# Substitutions in a minibinder against a Phyllobacteriaceae plasmid stabilization protein

The target is a plasmid stabilization protein from Phyllobacteriaceae, or possibly one domain of it.

Target sequence: MKIRLTKAAIRDLREAQTHIAADSEEAARQLVLRLDRAITLPGEKPTIGRPTSEKAIREWSVPGLPFLIPYRIADDAVEIIRLFHTSRMRPPHWL

Starting binder sequence: MSRDDSDLALFLRLARLYNDAREERRRRGGGDDDDDEYLEALREELEEVFRAASGDARDEMFAFAEALLA

Predicted starting complex, target first:
């Protein structure tokens, strides 16, 4: 399935890069590449994440990174809702 | 590695997302409002990355975008 990002998820990707780049440009570059690959996986395997209490929303914990990817399956695409850093307090709802 | 390298990497990934969405919209014979909003959101973020980049990184970003869309 094709993937799409919400406006918030697009902004999350940029914020992840800028946050790390202050300390290490190489780590920031590697994070961007790993997150870019990670956002494609729900499109390839829509069941990779676990179900949540929000209907049609699944969560995937990215192996080796402190990121959680909530996503939902729509008619013809997987929508990436956030690229959420796990050090932050989880919101009560993704949408 | 310089700050330009991670800015360029981010730009390239967003540009690929933009191009993939644009090609999908073309393949479907045009899009709906959701397709237009998605392309707009990607374009806005690409502009933010471009604006924040150094002059040298901007030149590389521009060359990449020109080659990708050719």
């Amino acid at each position: 399935m094709k993937i799409r990002l919400t406006k918030a998820a697009i902004r999350d990707l940029r914020e992840a890069q800028t946050h790390i780049a202050a300390d290490s440009e190489e780590a920031a570059r590697q994070l961007v590449l790993r997150l870019d690959r990670a956002i494609t996986l729900p499109g390839e395997k829509p069941t990779i994440g676990r179900p949540t209490s929000e209907k049609a929303i699944r969560e995937w914990s990215v192996p080796g990174l402190p990121f959680l990817i909530p996503y939902r399956i729509a008619d013809d695409a997987v929508e990436i809702i956030r690229l959420f850093h796990t050090s932050r307090m989880r919101p009560p709802h993704w949408l | 590695m310089s700050r330009d390298d991670s800015d360029l990497a981010l730009f390239l990934r967003l540009a690929r997302l933009y191009n993939d969405a644009r090609e999908e919209r073309r393949r479907r014979g045009g899009g709906d409002d959701d397709d237009d909003e998605y392309l707009e959101a990607l374009r806005e973020e690409l502009e933010e990355v471009f604006r924040a980049a150094s002059g040298d990184a901007r030149d590389e970003m521009f060359a990449f975008a020109e080659a990708l869309l050719a």

All structures and binding effects described here are computed predictions, and none has been measured.

Round 1. With L10K, the design ranks far lower than the starting baseline. Leu10, in the binder's first helix, packs against target Leu13, Arg14 and Gln17, whereas the lysine variant has no reliable binding pose. The likely cost is a positive charge placed in a partly nonpolar site beside an arginine.

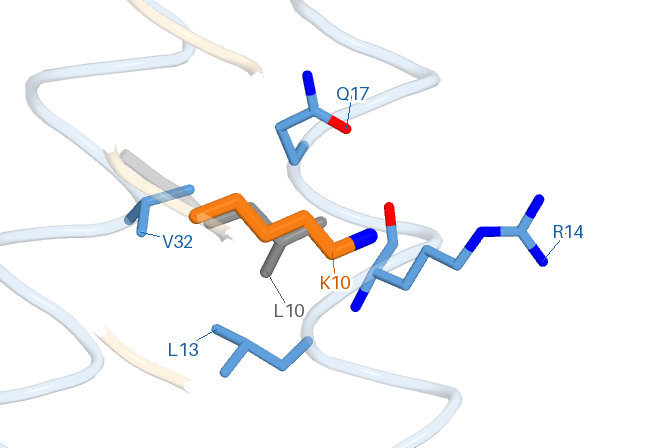
L10K overlaid on the baseline pose near target Leu13, Arg14, Gln17 and Val32, with the old side chain in gray, the new one in orange and target residues in blue. The close-ups each come from a single predicted structure, whose polar contacts are dashed; the text follows the consensus of the predictions, so the two can differ.

Round 2. V49D is expected to reduce affinity sharply. Val49, in the binder's second helix, rests against target Arg14. Aspartate might in principle pair with that arginine, but the variant cannot be placed on the target with confidence. This suggests that nonpolar contact is more useful here than another negative charge.

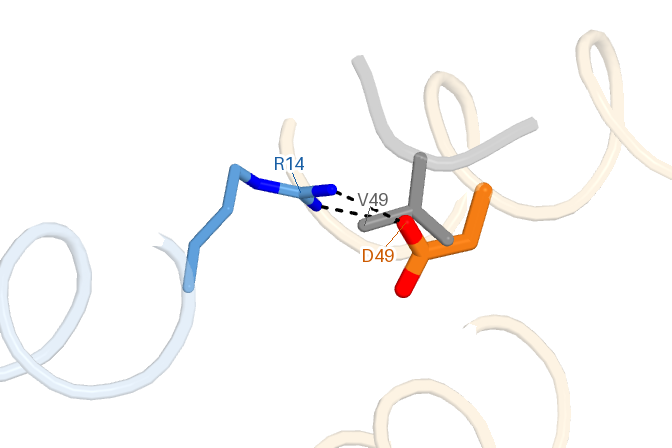
V49D beside target Arg14.

Round 3. The modelled interface deteriorates greatly with E24K+E48G. In the baseline, binder Glu24 only grazes target Lys2, and binder Glu48 only grazes target Arg14. Such faint contacts do not account for the loss of a dependable pose. Repulsion between lysines or a glycine loosening the second helix could contribute, but the two substitutions are not separated.

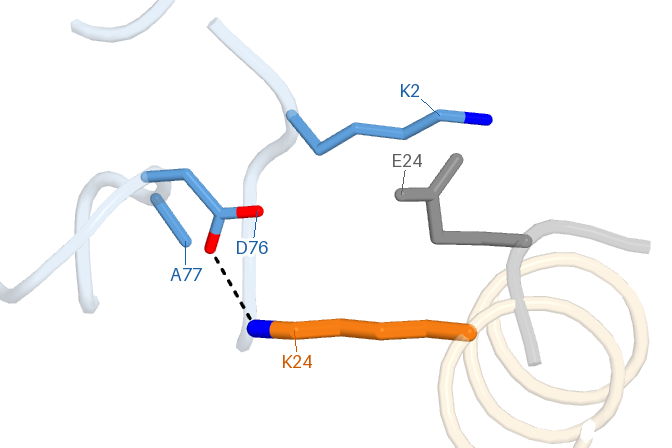
E24K with target Lys2, Asp76 and Ala77.

Round 4. E45F ranks far below the baseline. Glu45, in the binder's second helix, packs on target Ile10 and Arg14 and forms a salt bridge with the latter. Phenylalanine cannot make that bridge, and no convincing pose emerges. Its rigid, bulky ring may also fit poorly where a flexible side chain lay.

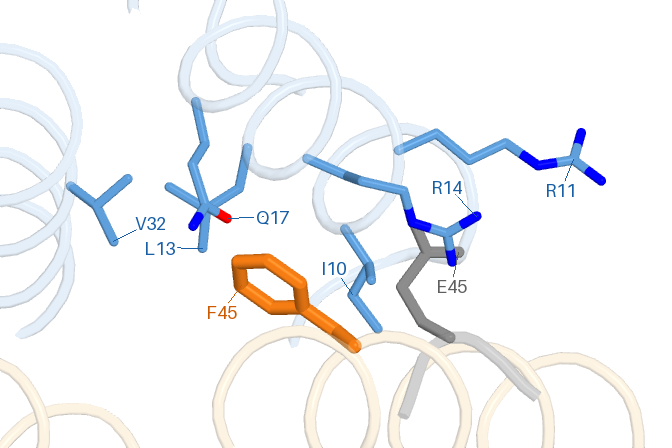
E45F among target Ile10, Arg11, Leu13, Arg14, Gln17 and Val32.

Round 5. L17A brings a large drop in predicted affinity. Leu17, in the binder's first helix, makes hydrophobic contact with target Leu5 and Ile39. Alanine is probably too short to fill this space, and the variant's placement becomes uncertain. The starting design remains the baseline.

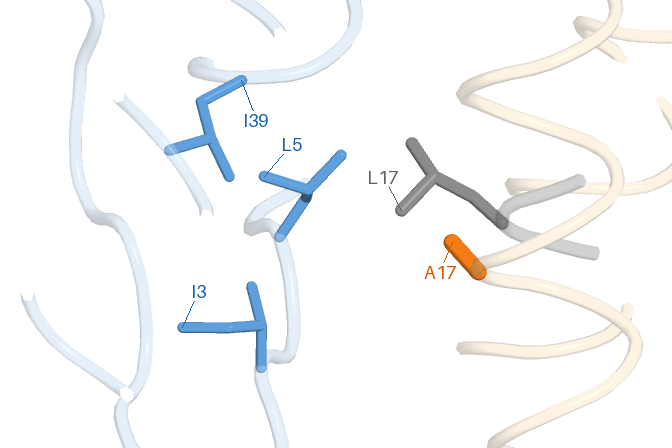
L17A facing target Ile3, Leu5 and Ile39.

Round 6. With D7E, the modelled interface improves. Asp7, early in the binder's first helix, hydrogen-bonds to target Gln17, which the longer glutamate only brushes. Elsewhere, binder Arg3 loses its packing on target Glu25, and binder Arg28 comes close to the like-charged target Lys2. These changes do not explain the gain, although glutamate generally suits a helix better than aspartate does. D7E joins the baseline.

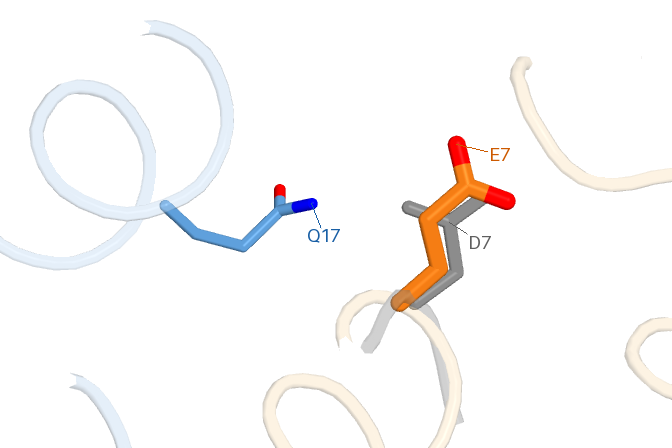
D7E next to target Gln17.

Round 7. L10M+E45F ranks much lower. In the baseline, binder Leu10 packs on target Leu13, Arg14, Gln17 and Val32, while binder Glu45 retains its packing and its salt bridge to target Arg14. The variant yields no trustworthy pose. Because E45F alone had a similar effect in round 4, it may be sufficient here, and the tolerance for methionine at position 10 remains unknown.

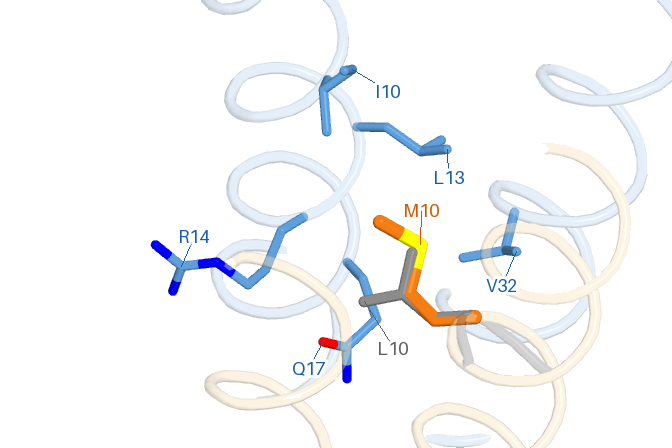
L10M overlaid on the baseline pose, with target Ile10, Leu13, Arg14, Gln17 and Val32.

Round 8. Y38E+E45M is expected to enhance affinity. Both positions lie in the binder's second helix. Tyr38 packs on target Arg4, Leu5 and Ile10, while its replacement, Glu38, keeps the Arg4 contact and hydrogen-bonds to the Leu5 backbone. Met45 gives up the salt bridge to target Arg14 but packs on Ile10, Arg11 and Arg14, plausibly because a flexible nonpolar chain can lie along the arginines' hydrocarbon stems. Binder Glu7 now pairs with target Arg14, and binder Asp35 loses its bridge to target Arg4. Neither substitution can be credited alone, and both are carried forward.

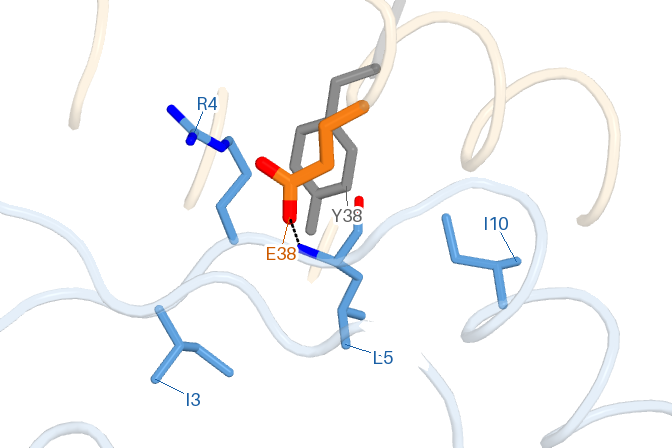
Y38E with target Ile3, Arg4, Leu5 and Ile10.

Round 9. R28K leaves the ranking essentially unchanged. Arg28, late in the binder's first helix, sits near the positive charge of target Lys2, whereas Lys28 forms a salt bridge with target Asp76. The exchange looks favorable but brings no clear predicted benefit, perhaps because exposed charge pairs contribute little. The baseline keeps arginine.

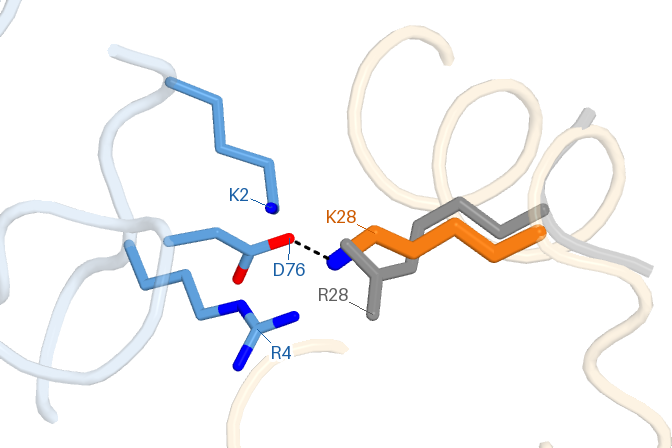
R28K near target Lys2, Arg4 and Asp76.

Round 10. The modelled interface deteriorates severely with S6D+E38Y. Binder Ser6, near the start of the first helix, hydrogen-bonds to target Gln17 and Glu25 and packs on Ala28 and Arg29. Aspartate would bring a negative charge next to Glu25, while restoring binder Tyr38 would remove the glutamate that bonds to the target Leu5 backbone. No reliable pose is found. Earlier baselines accommodate Tyr38, which casts more suspicion on S6D without isolating it.

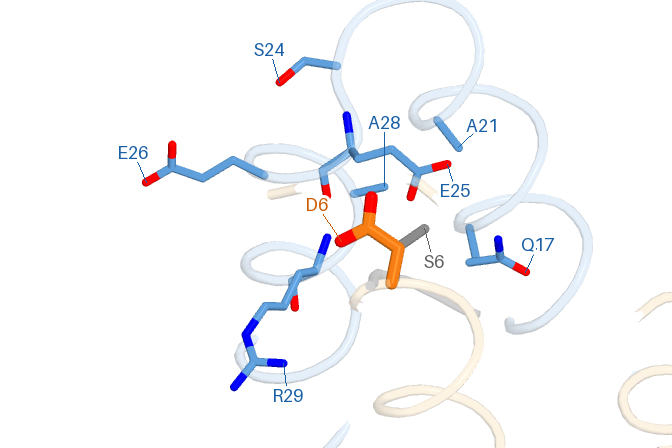
S6D overlaid on the baseline pose, with target Gln17, Ala21, Ser24, Glu25, Glu26, Ala28 and Arg29.

Round 11. E24D+D34A ranks higher than the baseline. In the binder's first helix, Asp24 preserves the packing and salt bridge that Glu24 by now makes with target Lys2. In the second helix, Asp34 has no persistent target contact, but Ala34 packs on target Arg4. Neighboring binder Asp35 gains salt bridges to target Lys2 and Arg4, although binder Asp32 approaches the like-charged target Asp76. Trimming this acidic stretch may let it settle against the target's basic residues, but the individual contributions are unresolved. Both substitutions enter the baseline.

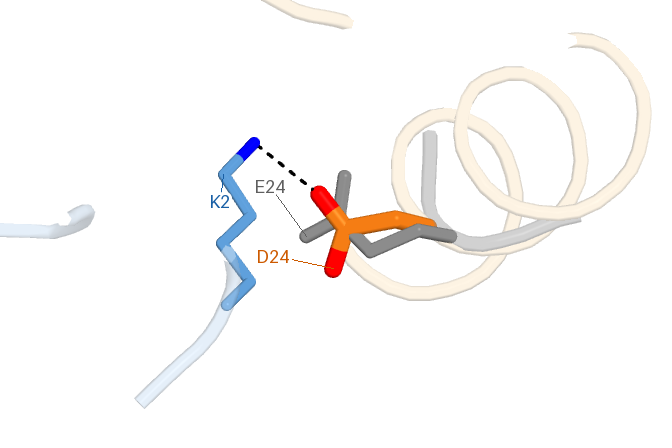
E24D beside target Lys2.

Round 12. E7K+R28Q is predicted to reduce affinity greatly. Binder Glu7 forms a salt bridge with target Arg14, whereas Lys7 makes only marginal contact with target Gln17 and Glu25. Binder Gln28 scarcely reaches target Asp76, with which Arg28 pairs in this baseline. Packing is also lost between binder Arg13 and target Leu33, and between binder Ala34 and target Arg4. Removing charge pairs at both ends of the first helix probably loosens the fit, though either substitution could dominate.

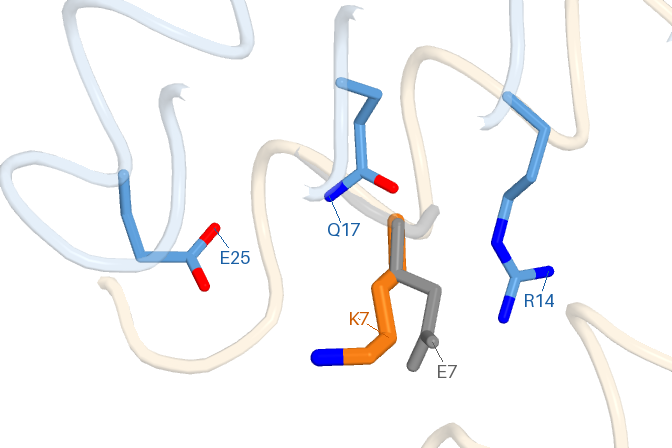
E7K with target Arg14, Gln17 and Glu25.

Round 13. With E7P, the design ranks far lower. The salt bridge from binder Glu7 to target Arg14 is no longer possible, and the binding pose is poorly defined. Earlier baselines hold a pose without that bridge, so proline may do additional harm by distorting the first helix beside binder Ser6 and Leu10.

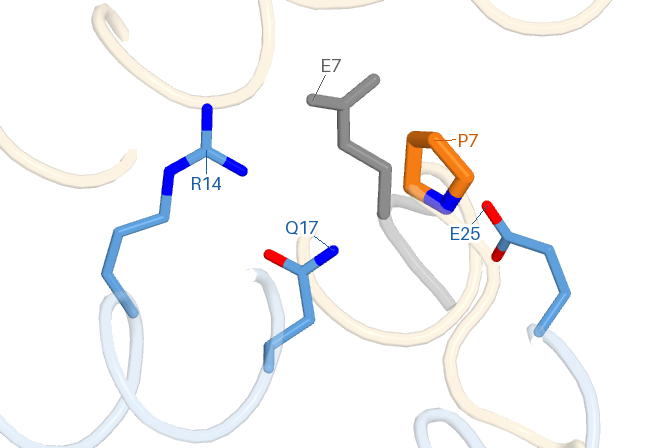
E7P overlaid on the baseline pose near target Arg14, Gln17 and Glu25.

Round 14. R13V has no appreciable effect on predicted affinity. Arg13, in the binder's first helix, packs on target Leu33 and Asp36 and forms a salt bridge with Asp36. Valine instead packs on target Val32 and Asp36. The new nonpolar contact may offset the missing charge pair. Arginine is retained.

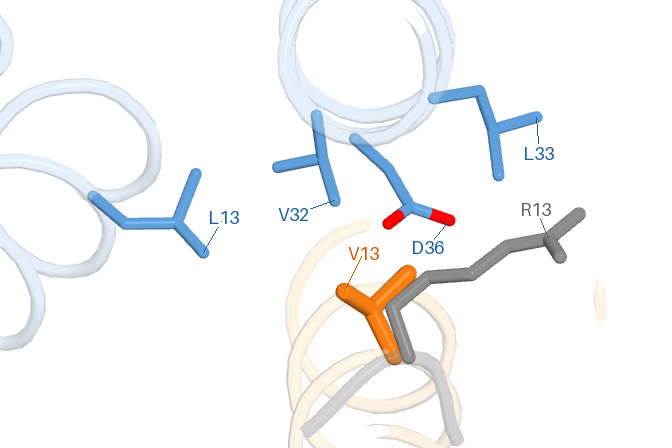
R13V among target Leu13, Val32, Leu33 and Asp36.

Round 15. R28K+R43E ranks about level with the baseline. Binder Lys28, like Arg28, pairs with target Asp76 while lying near target Lys2, consistent with the neutral result of round 9. Position 43, in the binder's second helix, makes no lasting target contact as either arginine or glutamate. Neither substitution is adopted.

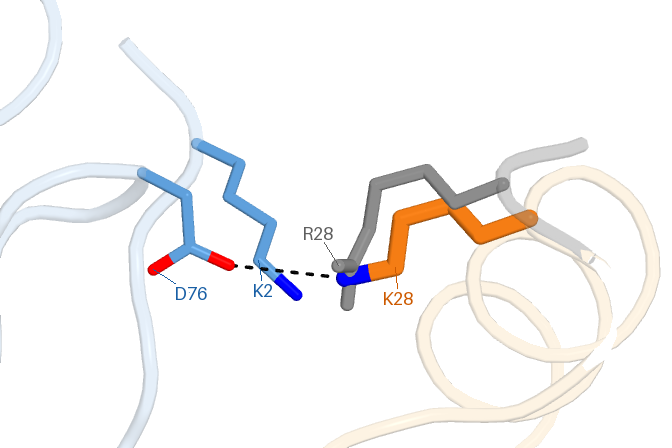
R28K with target Lys2 and Asp76.

Round 16. E7P+L17F causes a marked deterioration of the modelled interface. The substitutions replace binder Glu7, the partner of target Arg14, and binder Leu17, which packs on target Leu5 and Ile39. The variant cannot be positioned reliably. E7P alone does as much in round 13, so this result does not show whether phenylalanine fits at position 17.

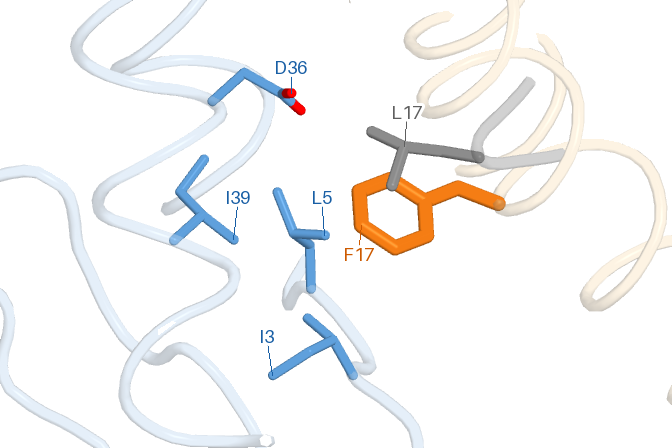
L17F facing target Ile3, Leu5, Asp36 and Ile39.

The best design overall is the baseline established in round 11, which carries D7E+E24D+D34A+Y38E+E45M. It ranks far above the starting design, and its interface is predicted with confidence.

Final binder sequence: MSRDDSELALFLRLARLYNDAREDRRRRGGGDDADDEELEALREMLEEVFRAASGDARDEMFAFAEALLA

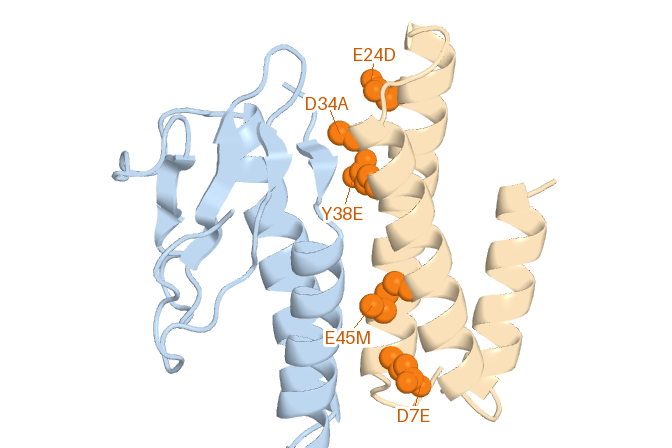
The final complex, with the target in pale blue, the binder in pale orange and the side chains that differ from the start as orange spheres.

The predictions favor a binder with nonpolar anchors bordered by acidic side chains. The anchors are Leu10 against target Leu13, Arg14, Gln17 and Val32, Leu17 against target Leu5 and Ile39, and Val49 against target Arg14. Flexible Met45 lies along target Ile10, Arg11 and Arg14, and small, polar Ser6 bonds to target Gln17 and Glu25. Around these, binder Glu7 and Glu48 pair with target Arg14, while binder Asp24 and Asp35 meet target Lys2. Binder Ala34, Asp35 and Glu38 contact target Arg4, and Glu38 also bonds to the target Leu5 backbone. Apart from Glu7, the adopted residues are supported only in pairs. Binder position 13 accepts arginine or valine, and position 28 accepts arginine or lysine.

The predictions disfavor lysine at binder position 10, aspartate at 49, alanine at 17, phenylalanine at 45 and proline at 7. With less certainty, since the evidence comes from paired substitutions, they also argue against aspartate at 6, lysine at 7 or 24, glutamine at 28 and glycine at 48.